Tuning a minibinder against aspartate 1-decarboxylase

The surface this binder covers on bacterial aspartate 1-decarboxylase is a loop of small residues, flanked by arginines, a lysine and a histidine. The binder, 64 residues long, meets it with its first two helices and the loop between them. Nothing here has been assayed: all structures and effects on binding are computed predictions.

Target: MLRTLLKAKLRGGRLTGTELHYEGSIAIDRRLMEAADILAGEQVHVLNLSNGSRLITYAIPAPAASGALALRGAAARLGQTGDEVILLTYAQVDDLEARSFRSRVVHLGKHNRLAGKTPKRKA

Starting binder: QSEEELEEEAEAVMDKMYDNDDNFTEKDIAMFRDAFERFEKGSPEEKKIILSFMKSKYDEIMNQ

Predicted starting complex, target first:
Amino acid sequence: MLRTLLKAKLRGGRLTGTELHYEGSIAIDRRLMEAADILAGEQVHVLNLSNGSRLITYAIPAPAASGALALRGAAARLGQTGDEVILLTYAQVDDLEARSFRSRVVHLGKHNRLAGKTPKRKA
Amino acid sequence: QSEEELEEEAEAVMDKMYDNDDNFTEKDIAMFRDAFERFEKGSPEEKKIILSFMKSKYDEIMNQ
């Protein structure tokens, strides 16, 4: 039996743009995709905390270090720049593996940068 | 200069801007994001030109 389990969660992010006349997706800074183990084309759920919407789309990579989280296509109607969002991915996991399966939670700080260690370095 | 090295330099400009965000307006940040997006799509020659612009603009803003 397969179970659908949370694979990755990106939290603390804010939308950096919306582009109605692009192919429908969410563009995600490649550093964030790598940290969350999200592949290009992978299904992504976007929870918008600012307006309460939830949508299902797919990931496309944005330049590493850009801080980009941008809704494109029809999804652009479900948010605006500055909205707080949570991104979720899911995996289909066999029952035997599910018991040891661990989700990955990635925390984003200001400008959608990976939160954690050394936030600012003074030269 | 390889494309990989150009990418690393452009990423470093973005990182420096965010590290010094007190010096940058929201319009400044949007401009850098737009420039970096164009950098990614550009030919090797365009990448060099855009990177030079990004570095120059960073220095200009940091000098006020």

The target's central loop runs from P63 to A68, with R31, R72, K110, H111 and R113 nearby. Each mutant is made from the running best, initially the starting binder, and compared with it. Substitutions always refer to the binder.

K48R is predicted to make the binder bind no differently. Position 48 lies in helix 3, where neither lysine nor arginine makes steady contact with the target. The starting binder remains the running best.

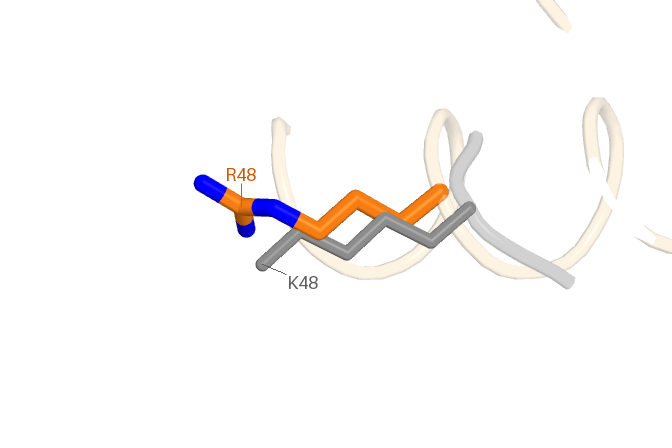
K48R, with no target residue near enough to draw; close-ups show the old side chain in gray, the new in orange and target residues in blue. The close-ups each come from a single predicted structure, whose polar contacts are dashed; the description keeps to bonds found in a majority of the models.

In the D21R mutant, predicted recognition of the target is far poorer. D21, in the binder's connecting loop, forms a salt bridge with the target's K110 and both hydrogen bonds to and rests against H111. With arginine, the complex cannot be placed reliably. Losing the acid probably removes an anchor, and a positive charge would also repel the lysine.

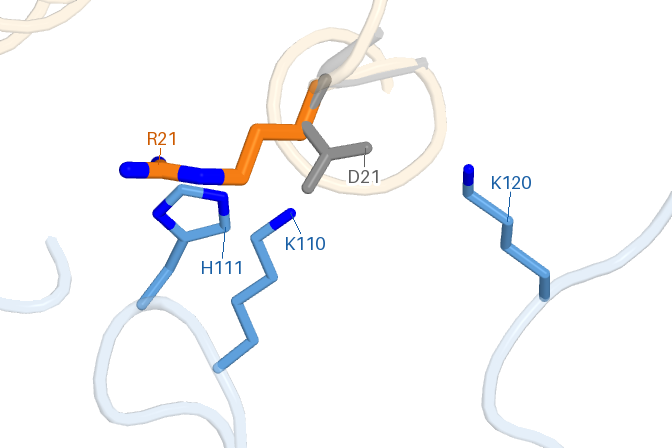
D21R laid onto the earlier pose, with the target's K110, H111 and K120.

With F36W, binding would probably be compromised. Phenylalanine and tryptophan both lean from helix 2 onto the target's P63 and S66, so the contacts alone do not explain the loss. The larger ring may be too bulky here.

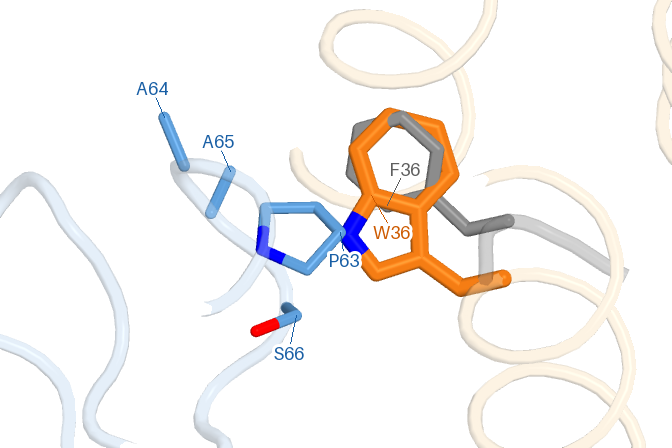
F36W beside the target's P63, A64, A65 and S66.

E37Q is expected to make the binder bind worse. E37, in helix 2, pairs with the target's R72, whereas uncharged glutamine only grazes the target's E19. The binder's M14 and R33 also lose their contacts with target S66, suggesting that the salt bridge helps seat neighboring residues.

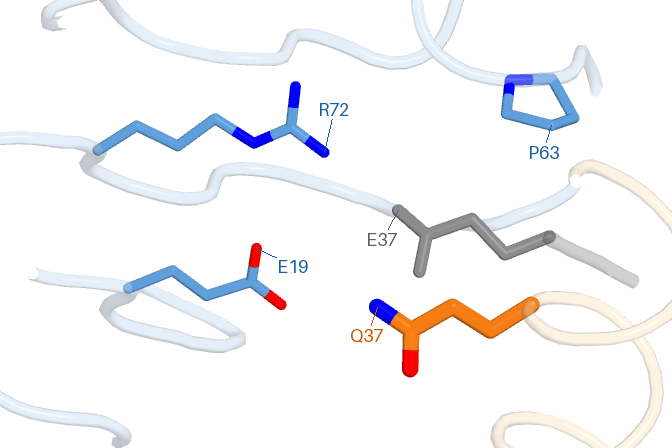
E37Q with the target's E19, P63 and R72.

In the E11L mutant, modelled recognition is poorer. E11, in helix 1, forms a salt bridge with the target's R31 and lies against A64 and A65. Leucine touches R31 but cannot pair with its charge. The binder's E7 gains a salt bridge to target R30, but binder M14 and Y18 come off target S66, and binder R33 off target T16.

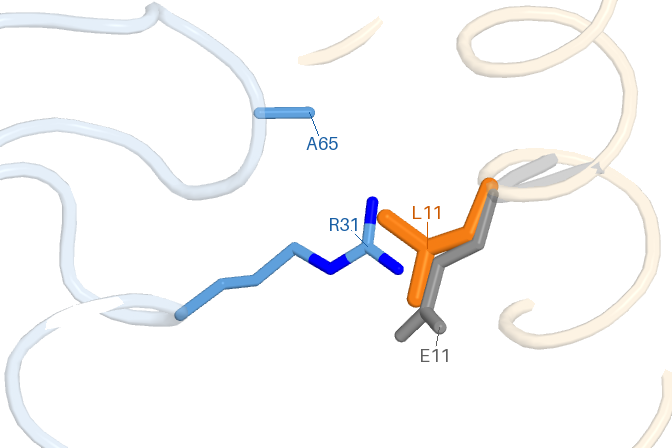
E11L with the target's R31 and A65, the old binder laid onto the new pose.

If E11S were made, binding would probably suffer. Serine hydrogen bonds to the backbone of the target's A64, but the R31 salt bridge goes, along with the same S66 and T16 contacts. Since a greasy and a small polar replacement both fall short, glutamate's charge and reach seem to matter. The starting binder still stands.

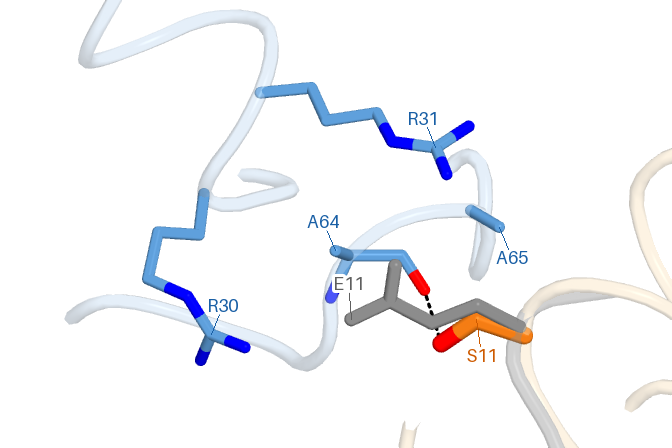
E11S with the target's R30, R31, A64 and A65.

Together, L6M, Y18M and K41L are predicted to make the binder bind better. Position 6, in helix 1, has no steady target contact either way, and position 41, in helix 2, gives up only a glancing touch on the target's Y22. Y18, in helix 1, lies against target S66, H111 and R113 and hydrogen bonds to the S66 backbone; methionine keeps only H111 and R113. The binder's F36 also leaves S66. These losses do not explain the gain, and no single substitution can take the credit. All three carry forward in the new running best.

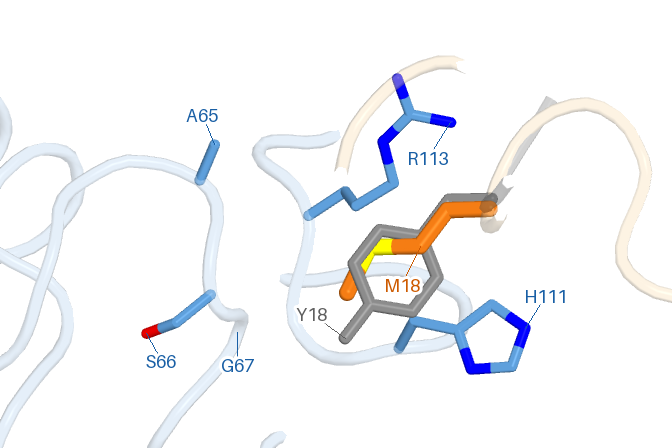
Y18M with the target's A65, S66, G67, H111 and R113.

In the R33T mutant, computed recognition is far poorer. R33 extends from helix 2 to lie on the target's T16 and hydrogen bond to the backbone of S66. With threonine, no trustworthy arrangement emerges. It is probably too short for either job, and its branched side chain is less comfortable in a helix.

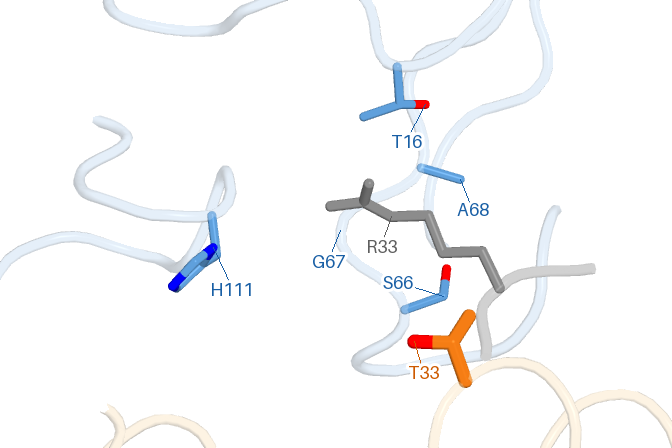
R33T with the target's T16, S66, G67, A68 and H111.

With M18F, binding would probably improve. Phenylalanine keeps methionine's contacts with the target's H111 and R113 and restores the one with S66. A flat, rigid ring plausibly fills this spot better than a flexible chain, even without tyrosine's hydroxyl. F18 joins the running best.

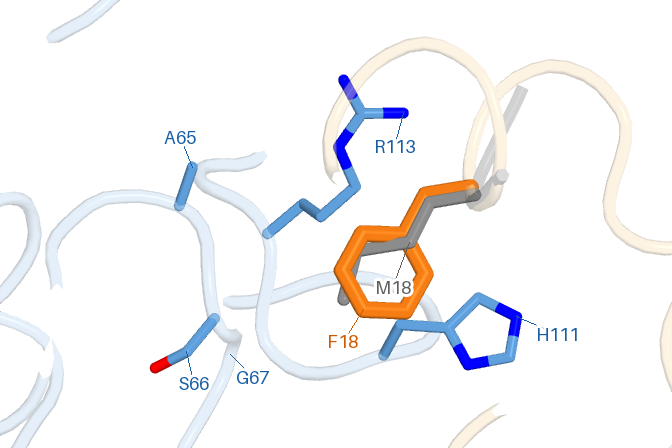
M18F with the target's A65, S66, G67, H111 and R113.

Combining E11Y, D15E and F18Y is expected to make the binder bind far worse. These positions line one face of helix 1: E11 pairs with the target's R31, D15 with R31 and R113, and F18 rests on S66, H111 and R113. The mutant has no dependable docking position. E11Y is a reasonable suspect, given the earlier replacements there, but this mutant cannot separate the three.

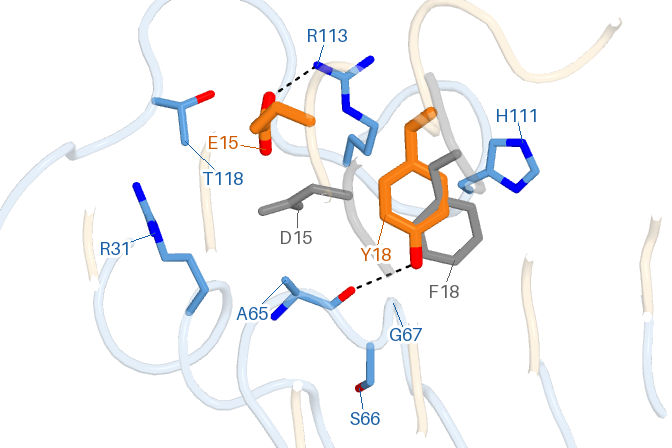
F18Y and D15E with the target's R31, A65, S66, G67, H111, R113 and T118.

With D15E alone, predicted recognition is intact. The longer acid keeps the salt bridge to the target's R31, gives up R113 and touches A65, apparently an even trade. D15E by itself therefore does not account for the preceding loss. The running best keeps D15.

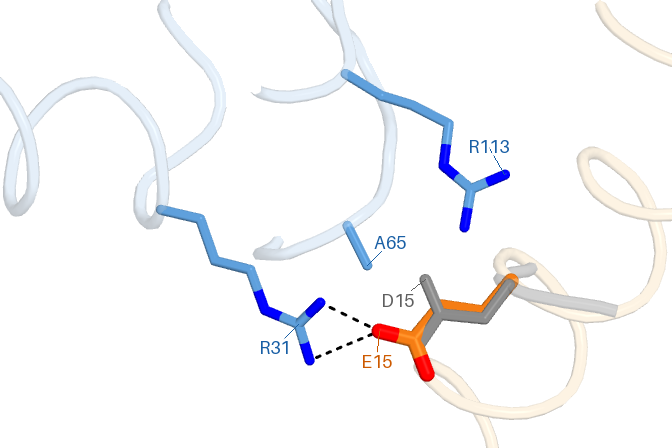
D15E with the target's R31, A65 and R113.

If D21L were made, binding would probably be severely compromised. Leucine has roughly aspartate's shape but can neither pair with the target's K110 nor hydrogen bond to H111, and the binder's placement becomes uncertain. Because a neutral residue does as badly as arginine, repulsion is unlikely to be the whole explanation: the acid itself seems needed.

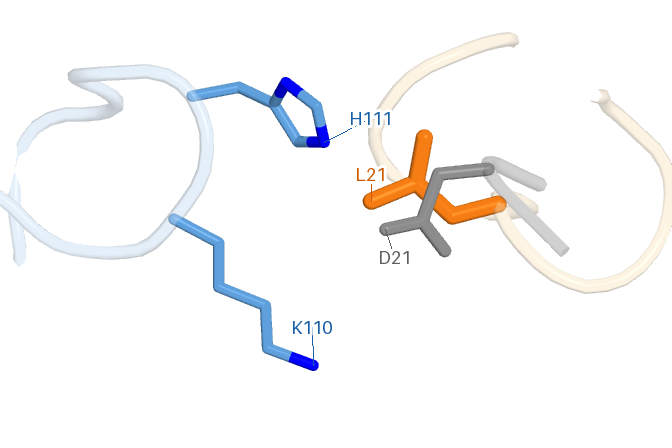
D21L with the target's K110 and H111.

D22E is predicted to leave binding about the same. Although it sits next to D21 in the binder's loop, neither acid at position 22 holds a contact with the target. Adjacent residues can matter very differently, and D22 stays.

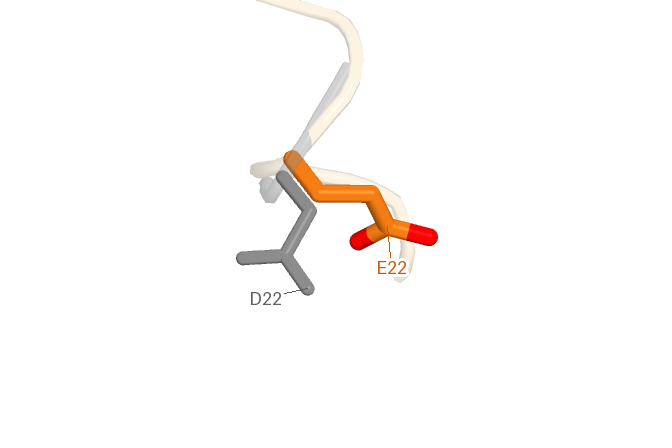
D22E, with no target residue near enough to draw.

In the D19Y mutant, modelled recognition is poorer. The binder's D19, in helix 1, forms a salt bridge with the target's R113, while tyrosine finds no lasting partner. An aromatic ring can stack on arginine, but here nothing appears to replace the charge pair.

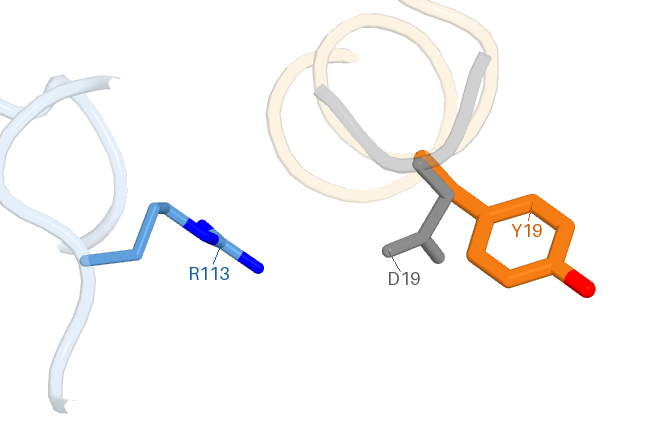
D19Y with the target's R113.

With M14V, D15Y and F18Y together, binding would probably be much weaker. In helix 1, M14 covers the target's A65 and S66, D15 bridges R31 and R113, and F18 lies alongside. No convincing complex is obtained. Valine's shorter reach and the loss of the acid are both plausible causes, but neither is tested alone.

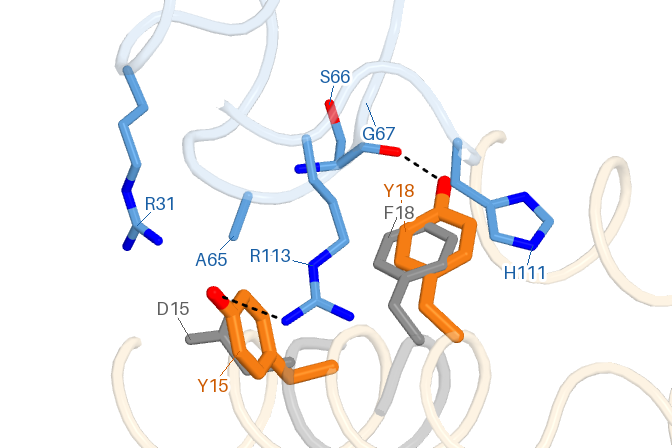
F18Y and D15Y with the target's R31, A65, S66, G67, H111 and R113.

E11Q, R33M and E40I together are expected to make the binder bind far worse. They remove the charges of E11, paired with the target's R31; R33, which contacts T16 and the S66 backbone; and E40, in helix 2, which by now pairs with R30 as well as touching P63. The mutant's position on the target is unresolved. This fits the earlier losses at 11 and 33 but says little about E40 alone.

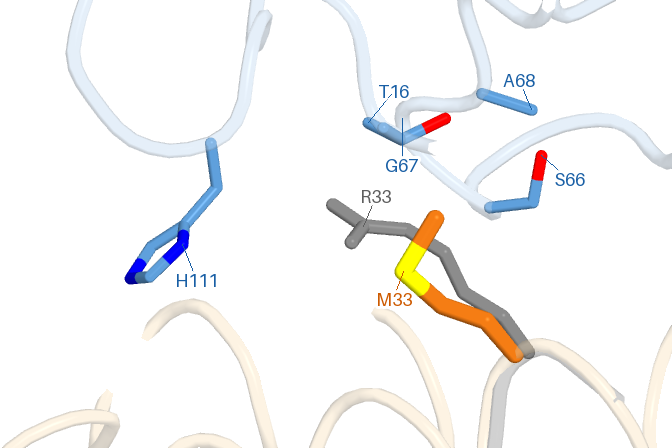
R33M laid onto the earlier pose, with the target's T16, S66, G67, A68 and H111.

In the E7R mutant, predicted recognition is essentially intact. In the running best, E7 in helix 1 forms a salt bridge with the target's R30; arginine makes no steady contact. This pair seems dispensable, perhaps because it is exposed to water at the rim. E7 is retained.

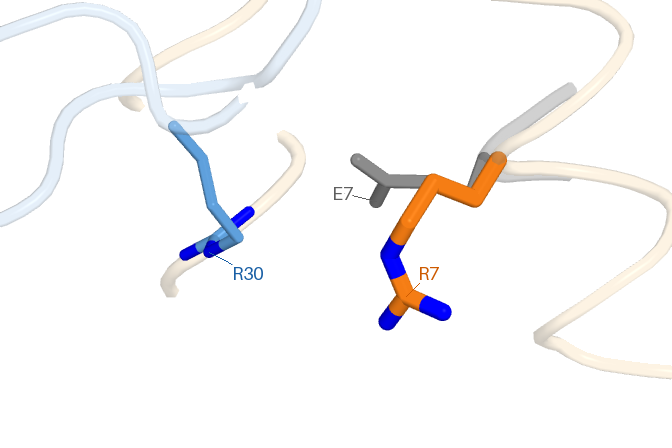
E7R with the target's R30.

If F36L were made, binding would probably be improved. In the running best, F36 touches only the target's P63, whereas leucine reaches both P63 and S66. Taken with the tryptophan result, this suggests that a compact hydrophobic side chain sits more easily against the loop. L36 is carried forward.

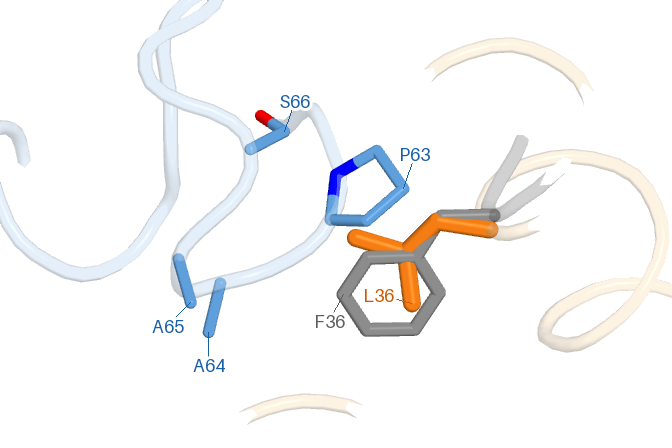
F36L with the target's P63, A64, A65 and S66.

That mutant is the best overall. It differs from the start by L6M, Y18F, F36L and K41L, and is predicted to bind far better, with a confidently modelled interface.

Final binder: QSEEEMEEEAEAVMDKMFDNDDNFTEKDIAMFRDALERFELGSPEEKKIILSFMKSKYDEIMNQ

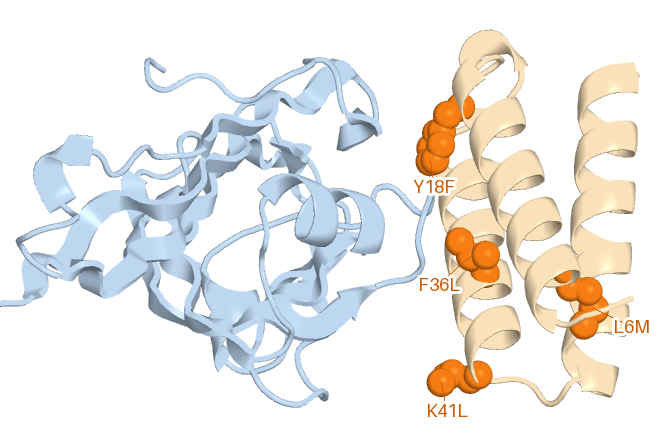
The final complex, with the target in pale blue, the binder in pale orange and side chains that differ from the start as orange spheres.

For this target, the predictions favor acids facing its basic residues: binder D21 at K110 and H111, E11 at R31, D19 at R113, and E37 at R72, even though the target's like-charged E19 lies close by. Position 15 accepts either aspartate or glutamate. Against the target's central loop, they favor the long R33 reaching the S66 backbone, phenylalanine over methionine at 18, and leucine over an aromatic ring at 36. Binder M14 and E40 also sit in the interface, though neither is tested alone, while positions 7, 22 and 48 tolerate the changes tried. The changes to avoid, by these predictions, are removing the acid at 11, 19, 37 or especially 21, shortening the side chain at 33, and adding bulk at 36.